Q: What is the target, and what is the starting design?

A: The target is an acetyltransferase from Lactobacillaceae, possibly a single domain of it, and the binder is an antibody Fv.

Target: MKIISTRSLNSTIYQDSLKIRQKVFVQEQHVPNDLEIDEHENDCCYYVLYNEKLPLATARTYVTSDGGWHIQRVAVLQPYRQQGYARQVLKYIEQQALKQQIPYLVLGAQDQAQGFYLKLGFKVNGPQYLDAGIKHHEMIKSLPK

Starting design: VH: DVQLKQSGPGLVQPSQSLSITCTVSGFSLTNYDVHWVRQSPGKGLEWLGVINPGGKTNYNAAFISRLTISKDNSKSQVFFKMNSLQANDTGIYYCGREYISVGMDYWGQGTSVTVSS VL: DIQMTQTTSSLSASLGDRVTISCRASQDINKFLNWYQQKPDGTVKLLIYYTSRLYSGVPSRFSGSGSGTDYSLTISNLEQEDIATYFCQQDLYLPYTFGGGTKLEIK

This is the structural model for those sequences.
């Protein structure tokens, strides 16, 4: 298993990330195409987990206004779920953030996924909100210097 | 060896239903998407729909009211059913496997369908 | 829906020639562009995926290029077995869509 990242929209890594996002968010979850590809595409770092050449899982990050990283688009292809691959991607992002002295990680979590992020050391940060009719909380993980 | 073998009727009466079975071997339906595409003289290749490993379907909006795709993982079979056929539905119907980031790398042999009275 | 346009519907060329088949998308497809070969007997094979990546077992005389909305397939050193119709296809957005095809004949 190998995780590779890119900031380049011309990289095959980005293209594999986008294909996983299309399979999971657009085709499976019915997110509209024009909402899945958004204004932040050029502002993100993209991460893909590979088994040899097969892309299985992805996430992206962008820098928040005060220098943290916002994690978005966490997805695992359906046949490979519940095998720890999302955790591997998130741990890798944390390791990269520590190396770059990033002060915190933040994400929007569906309430039903809260336990997963709590086990990774995230804490609930703010009130519940709705996104596409699903209850969410922002969750944050402060990183040591 | 990866194969997709298609069966089903070649001649269909107007307003009747078309049923095609795509029997796969060399891979598991729990790991790959299976797509359906048709080819007609007037419109070329048209994507009709897909069934994913978990059984979720997506259909071309032009066909959604009369198209059903289903599967039986234990039999390695994907089922295509389209209702209310008319003359412009005449063509060759294909099933095909999608390999992530690669496209449709294996296609069935095609089922020739003629809609006539 | 994304329209895929192959303006050349047929080509005639000699053995050993180099030909280029063009394909244009109605919007940016981020290089998610595949090329398929359909033989006269109806058999369909994947040649090129992701604009320029050669599928396993496909001869190296096939190559692809492009970006944004403009893409091409090049066949160098034409052989008799290359008699076929060639289709481009985008696979970024549903519904997946195909070009109208380019029929290649050998003189």
């Amino acid at each position: 298993m190998k995780i590779i990242s890119t900031r380049s929209l011309n990289s095959t890594i980005y293209q594999d990330s986008l294909k996983i996002r299309q399979k999971v968010f657009v085709q499976e979850q019915h997110v509209p195409n024009d909402l899945e590809i958004d204004e932040h595409e050029n502002d993100c770092c993209y991460y893909v987990l590979y088994n040899e050449k097969l892309p299985l899982a992805t996430a992206r990050t962008y820098v928040t206004s005060d220098g943290g990283w916002h994690i978005q688009r966490v997805a695992v292809l359906q046949p490979y779920r519940q095998q720890g691959y999302a955790r591997q991607v998130l741990k890798y992002i944390e390791q990269q953030a520590l190396k770059q002295q990033i002060p915190y990680l933040v994400l929007g979590a569906q309430d039903q996924a809260q336990g997963f992020y709590l086990k990774l050391g995230f804490k609930v940060n703010g009130p519940q909100y709705l996104d596409a009719g699903i209850k969410h909380h922002e969750m944050i993980k402060s990183l040591p210097k | 060896d990866v194969q997709l073998k298609q069966s089903g009727p070649g001649l269909v009466q107007p307003s009747q239903s078309l049923s095609i079975t795509c029997t796969v071997s060399g891979f598991s339906l729990t790991n790959y998407d299976v797509h359906w595409v048709r080819q007609s003289p007037g419109k070329g290749l048209e994507w009709l729909g897909v069934i994913n490993p978990g059984g979720k379907t997506n259909y071309n909006a032009a066909f959604i009211s009369r198209l059903t795709i289903s599967k039986d993982n234990s039999k390695s079979q994907v089922f295509f059913k389209m209702n209310s056929l008319q003359a412009n539905d005449t063509g060759i119907y294909y099933c095909g496997r999608e390999y992530i980031s690669v496209g449709m790398d294996y296609w069935g042999q095609g089922t020739s369908v003629t809609v006539s009275s | 829906d994304i329209q895929m346009t192959q303006t050349t519907s047929s080509l005639s060329a000699s053995l050993g020639d180099r030909v280029t088949i063009s394909c244009r998308a109605s919007q940016d497809i981020n290089k998610f562009l595949n090329w398929y070969q359909q033989k006269p007997d109806g058999t369909v094979k994947l040649l090129i995926y992701y604009t320029s990546r050669l599928y396993s077992g496909v001869p190296s005389r096939f190559s692809g290029s492009g970006s944004g909305t403009d893409y091409s397939l090049t066949i160098s050193n034409l052989e008799q077995e290359d008699i076929a119709t060639y289709f481009c296809q985008q696979d970024l957005y549903l519904p997946y869509t195909f070009g109208g095809g380019t029929k290649l004949e050998i003189k």

All structures and binding effects discussed here are predicted, not measured. Numbering runs sequentially along each chain. Binder residues are marked HC or LC, for heavy or light chain, and unmarked residues belong to the target.

Q: How does the antibody sit?

A: It covers a helical stretch bearing K19 and K23. HC E98 forms salt bridges with both lysines, HC D33 with K23, and LC D91 with K19. HC I100 lies against the same pair and reaches P55 and L77. The light chain spreads over Q15, L18, Q27, N33 and I37, while CDR-H2 meets E28, H30 and P79. This design is the first baseline.

Q: How does a candidate with LC K31M in CDR-L1, plus LC D91A and LC Y96R in CDR-L3, fare?

A: It ranks far worse, and cannot be placed reliably on the target. LC K31 has no stable contact to lose, but alanine cannot keep LC D91's salt bridge to K19, and arginine brings positive charge where LC Y96 hydrogen-bonds to K19 and Q27. Either could plausibly hurt.

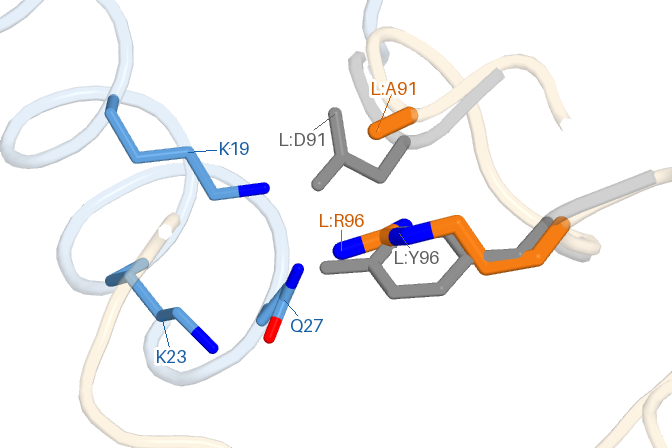
LC Y96R and LC D91A are laid onto the earlier pose near K19, K23 and Q27, with old side chains gray, new ones orange and target residues blue. Throughout, dashed lines are the polar contacts of just the one model drawn; some don't hold up in repeat predictions, and the text doesn't count them.

Q: What about HC S101E in CDR-H3, with LC F32L and LC Y96W?

A: This also ranks far worse, with no dependable binding mode. Glutamate may repel D16, the hydrogen-bond partner of HC S101. The candidate also gives up the LC F32 ring against Q15, L18 and K19, and the LC Y96 hydroxyl. These effects cannot be separated.

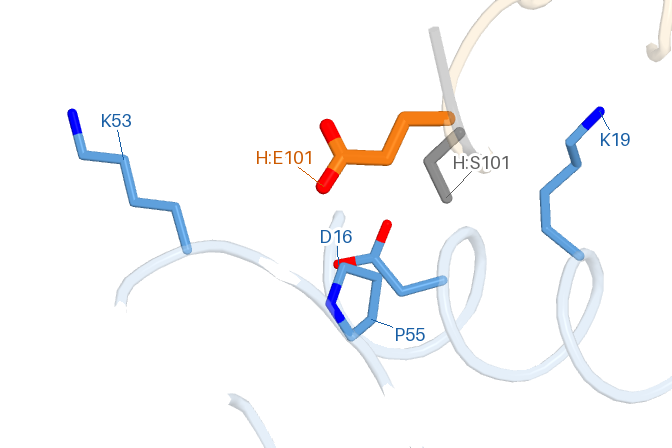
HC S101E is shown with D16, K19, K53 and P55.

Q: And HC E98K, HC S101N and LC Y93S?

A: The candidate ranks far worse, and its placement is uncertain. Charge reversal at HC 98, which faces K19 and K23, is a likely cause. However, the HC S101 bond to D16 and the LC Y93 packing against N33 and I37 are at stake too.

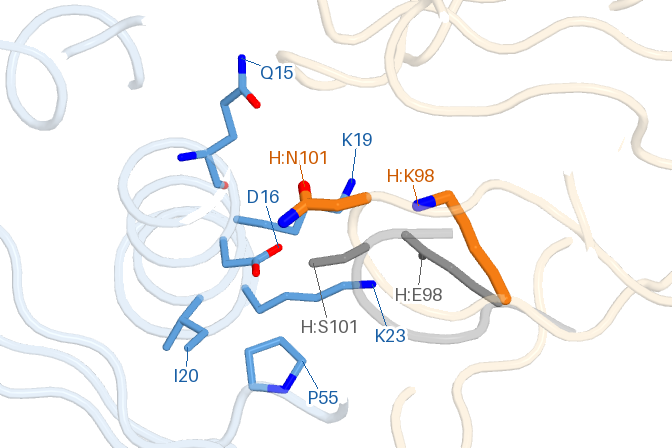
HC S101N and HC E98K are laid onto the earlier pose beside D16, K19 and K23.

Q: What follows from HC N31W in CDR-H1, HC S101K and LC F32S?

A: Another far worse ranking, without a trustworthy pose. Tryptophan adds bulk where HC N31 only grazes P79. Lysine might suit D16 but adds positive charge near K19, and serine cannot cover the helix as LC F32 does. No single replacement can be blamed.

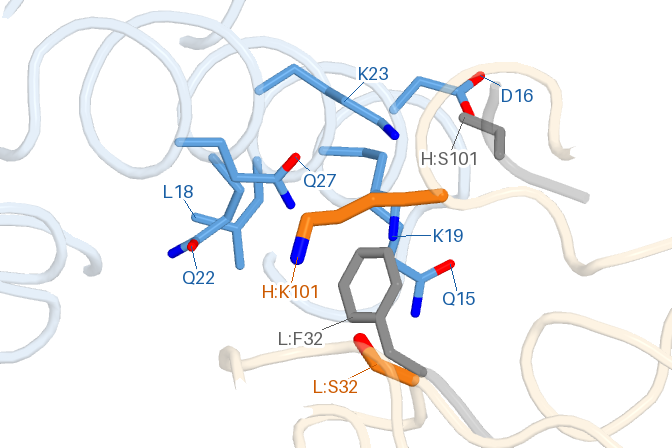
HC S101K and LC F32S are laid onto the earlier pose near Q15, D16, L18 and K19.

Q: What does HC E98Y do alone?

A: It ranks far worse, and no convincing complex emerges. Tyrosine is bulkier and uncharged, so it cannot keep the salt bridges to K19 and K23. Together with the lysine variant, this suggests that the position needs its acid.

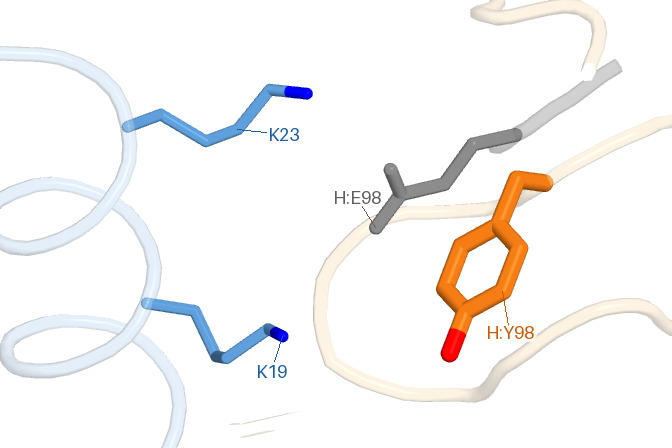
HC E98Y is shown with K19 and K23.

Q: How about HC K56S, in CDR-H2?

A: It ranks about the same, so the baseline stays. The lysine lies against E28 and H30 and hydrogen-bonds to both, whereas serine just brushes Q78. The antibody repositions, losing contacts such as the HC N58 bond to Q27, while HC N52 bonds to Q78 and LC R53 to the N10 backbone. These gains may offset the losses.

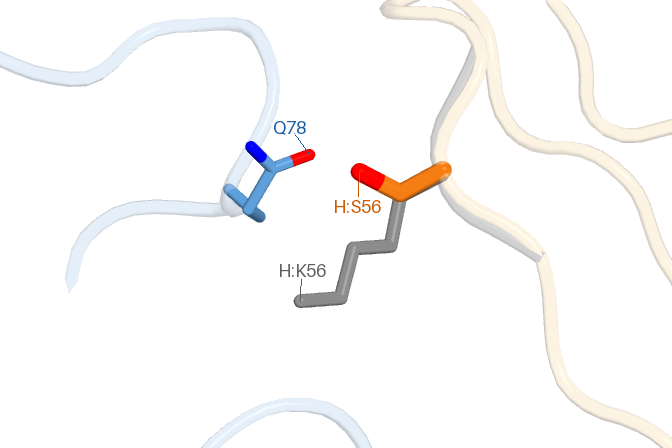
HC K56S is shown near Q78, with the old binder laid onto the new pose.

Q: And HC G54L, in the same loop?

A: This ranks better and becomes the baseline. Glycine scarcely reaches Q78, while leucine rests against P79, whose ring suits a nonpolar partner. The antibody also shifts: HC N52 engages Q78 and P79, and HC Y99 bonds to the K53 backbone, though HC N58 releases Q27 and LC L92 leaves L18. The benefit may come from the new seating as much as from the leucine.

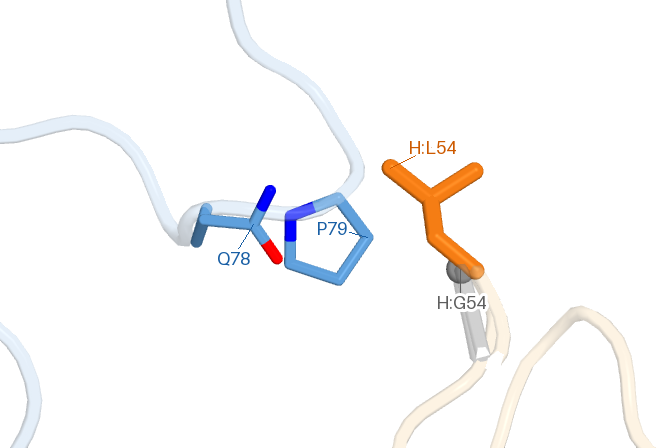
HC G54L is shown with Q78 and P79, with the old binder laid onto the new pose.

Q: What happens with HC Y99H, in CDR-H3?

A: The candidate ranks better and is carried forward. Tyrosine bonds to the K53 backbone and leans on L54, while the smaller histidine only skims K53. Elsewhere, LC Y96 gains a hydrogen bond to K23 and LC L92 loses one to Q22. The contacts do not clearly explain the improvement.

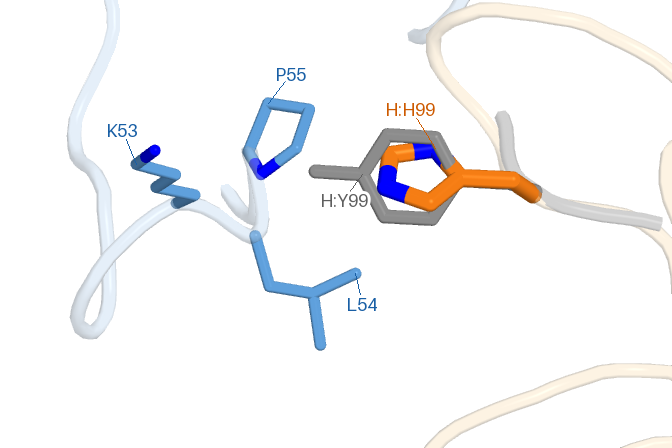
HC Y99H is shown with K53, L54 and P55.

Q: What about LC R53K, in CDR-L2?

A: The ranking is essentially unchanged, and the baseline stays. Lysine keeps the charge but drops arginine's hydrogen bonds to Q15 and the N10 backbone, so those bonds seem to contribute little.

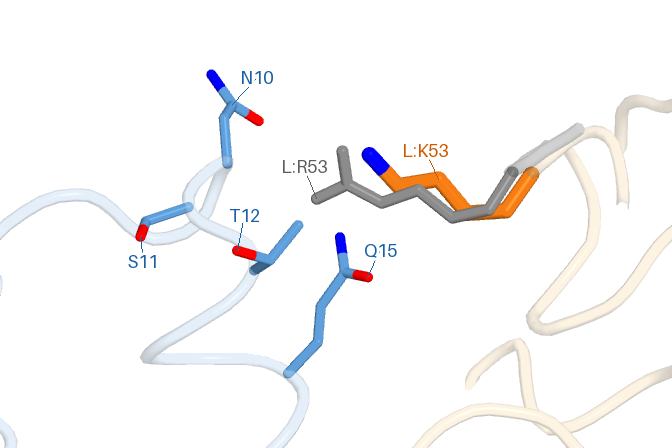
LC R53K is shown with N10, S11, T12 and Q15.

Q: How do HC N31Y, the framework replacement LC Y49F and LC D91N fare together?

A: They rank worse. HC Y31 keeps the contact with L54 and adds a backbone hydrogen bond to Y80, while LC F49 loses a faint contact with Q15. Neutral LC N91 gives up the K19 salt bridge and backbone bonds to Q22 and Q27. That is the likeliest cost, though it is not isolated.

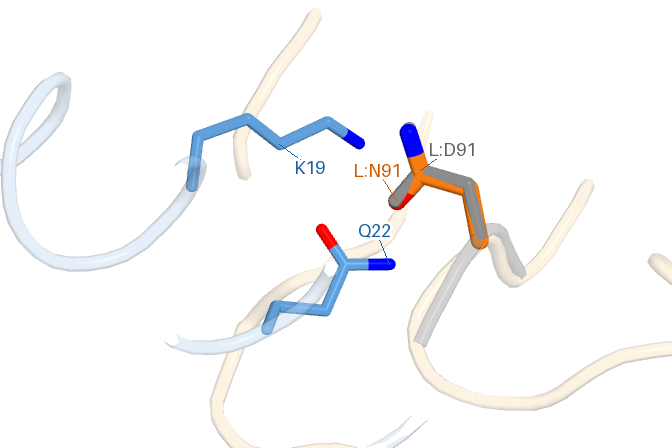
LC D91N is shown with K19 and Q22.

Q: And HC N52A, in CDR-H2?

A: It ranks far worse. Asparagine hydrogen-bonds to Q78 and sits against P79, but alanine holds neither, and a new bond from HC N31 to Y80 does not compensate. In this pose, the amide appears to secure CDR-H2 to that target loop.

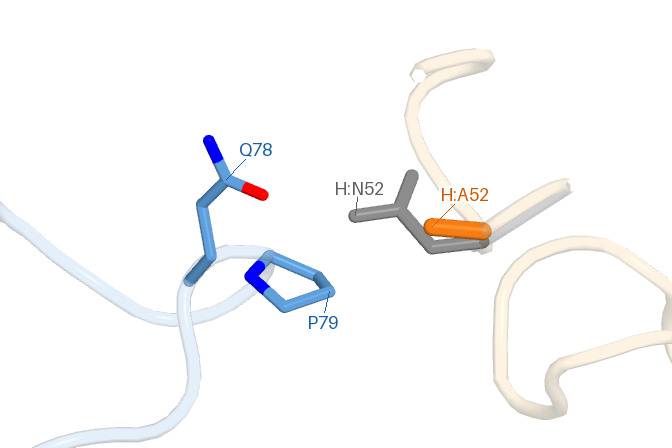
HC N52A is shown with Q78 and P79.

Q: What comes of the reversion HC L54G, with LC N30R in CDR-L1 and LC R53K?

A: The combination ranks better, and all three replacements enter the baseline. HC G54 trades leucine's P79 contact for a backbone bond to Q78. LC R30 reaches lightly toward L9, Y14 and E41, where its charge may suit the acid, and LC K53 only brushes T12 and Q15. The antibody resettles, with HC N58 regaining Q27 and HC K56 meeting E28, while the bonds from HC N52 to Q78 and HC S101 to D16 disappear. The value of HC L54 and of that HC N52 bond thus seems to depend on context. LC R53K makes little difference alone, but no one replacement can take the credit.

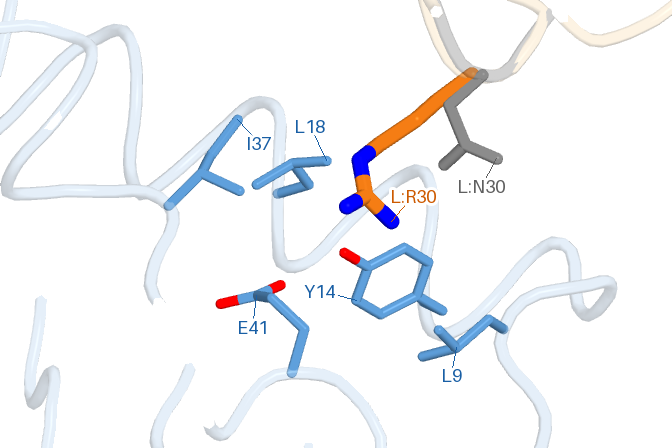
LC N30R is shown with L9, Y14, L18, I37 and E41, with the old binder laid onto the new pose.

Q: How does LC L94E, in CDR-L3, compare?

A: It ranks far worse. Leucine nestles against V26 and Q27, and its backbone bonds to N33. Glutamate hydrogen-bonds to Q27 but lets go of V26 and N33, and LC Y96 loses its bond to K19. A charge probably fits poorly where leucine covers a nonpolar valine.

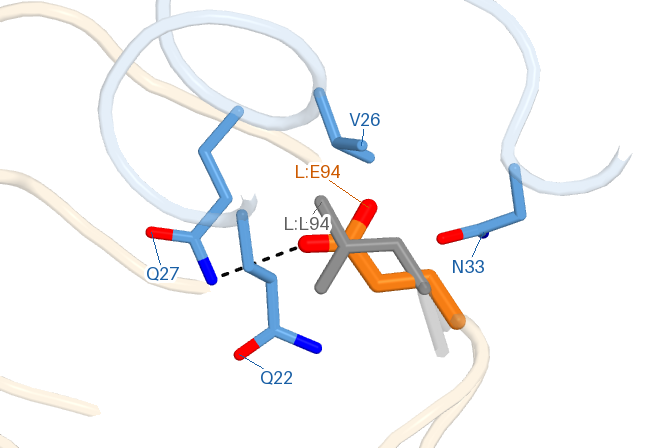
LC L94E is shown with Q22, V26, Q27 and N33.

Q: What about HC D33Q, in CDR-H1?

A: This too ranks far worse. Glutamine still lies against K23 and hydrogen-bonds to it and to Q27, but the salt bridge is gone. Neutral hydrogen bonds appear to be a poor substitute for charge pairing here.

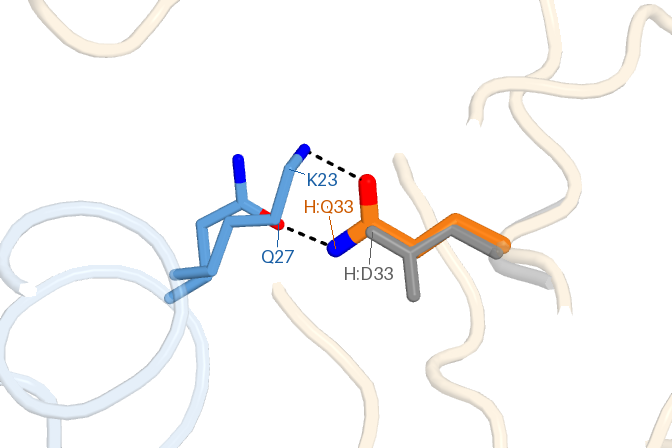
HC D33Q is shown with K23 and Q27.

Q: And HC I100V, LC Y50T and LC D91Y?

A: The candidate ranks worse. The shorter valine keeps K23, P55 and L77 but loses K19. Threonine stays against Q15 without the hydrogen bond, and LC Y91 touches K19 without the salt bridge. A looser hold on K19 is a plausible reason, though the blame cannot be divided.

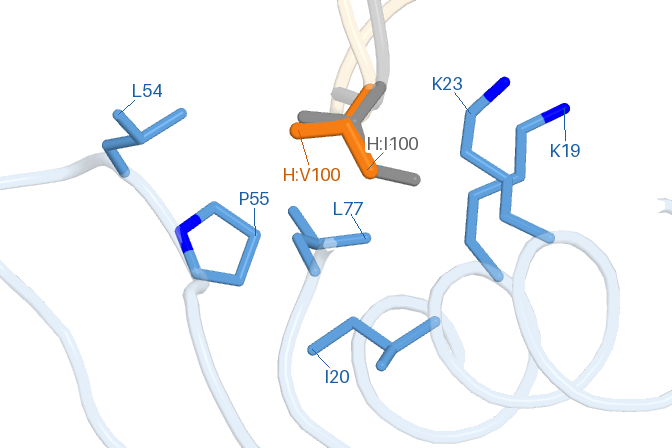
HC I100V is shown with K19, K23, P55 and L77.

Q: What results from HC V50Y in CDR-H2, with LC R30L and LC Y93L?

A: They rank far worse. HC Y50 turns a faint contact with Q27 into a hydrogen bond, but neighboring CDR-H2 residues lose their contacts with Q78, E28 and the Q27 backbone, perhaps displaced by its bulk. LC L30 settles against I37 and no longer approaches E41, while LC L93 keeps N33 but loses I37. Any of these could contribute.

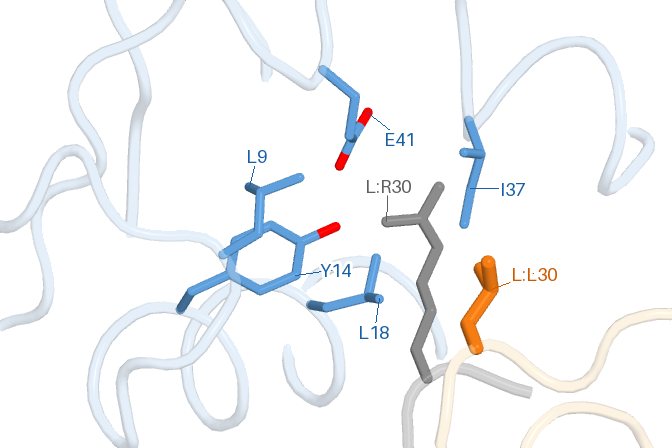
LC R30L is shown with L9, Y14, L18, I37 and E41.

Q: How does HC H35Q, in CDR-H1, fare?

A: It ranks level with the baseline, which stays. Histidine only grazes K23 and Q27, and glutamine makes no lasting contact, so little seems to be at stake. HC S101 regains D16 and LC Y96 meets Q22, without a clear benefit.

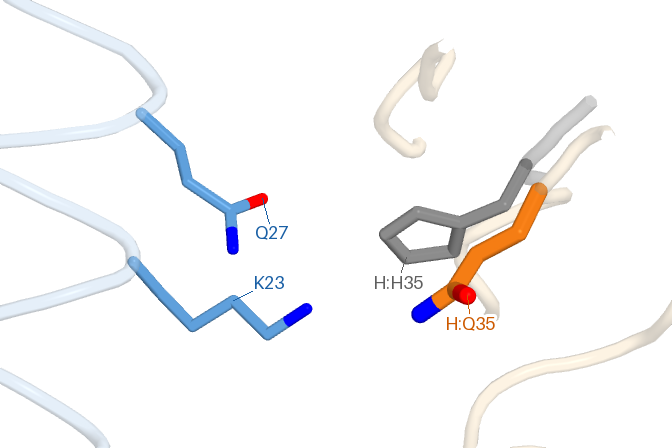
HC H35Q is shown with K23 and Q27.

Q: Which design is best overall?

A: The one carrying HC Y99H, LC N30R and LC R53K, with HC 54 back at glycine. It ranks far better than the start, and its interface is predicted with confidence.

Final design: VH: DVQLKQSGPGLVQPSQSLSITCTVSGFSLTNYDVHWVRQSPGKGLEWLGVINPGGKTNYNAAFISRLTISKDNSKSQVFFKMNSLQANDTGIYYCGREHISVGMDYWGQGTSVTVSS VL: DIQMTQTTSSLSASLGDRVTISCRASQDIRKFLNWYQQKPDGTVKLLIYYTSKLYSGVPSRFSGSGSGTDYSLTISNLEQEDIATYFCQQDLYLPYTFGGGTKLEIK

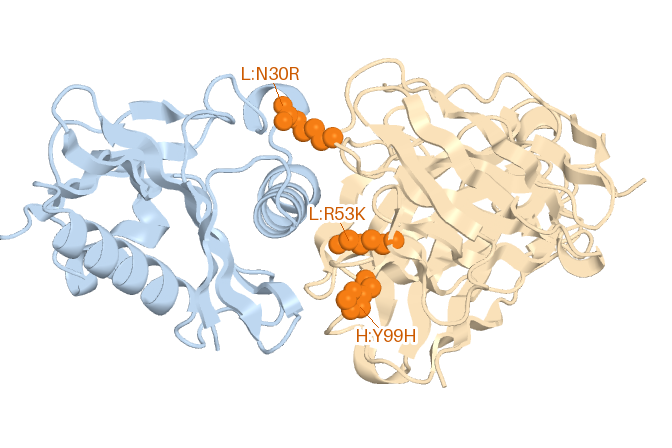
The whole final complex is shown with the target pale blue, the binder pale orange and the side chains that differ from the start as orange spheres.

Q: What does this target want from a binder?

A: The predictions favor acids facing K19 and K23. The evidence is clearest for HC D33 and HC E98, and LC D91 is supported only by combined replacements. Around them, the favored design has nonpolar side chains: LC L94 against V26, HC I100 against P55 and L77, and LC F32 and LC L92 against L18. Tyrosines at LC 50, 93 and 96 meet Q15, I37 and Q27 respectively, though their individual worth is untested.

CDR-H2 does well holding Q27 and the Q78 and P79 loop, in more than one arrangement, and HC 52 favors asparagine over alanine where that is compared. Histidine is preferred to tyrosine at HC 99, while HC 35, HC 56 and LC 53 tolerate the replacements tried. The predictions argue against neutralizing or reversing the central acids, putting a charge at LC 94, and trading a salt bridge or nonpolar packing for an extra hydrogen bond.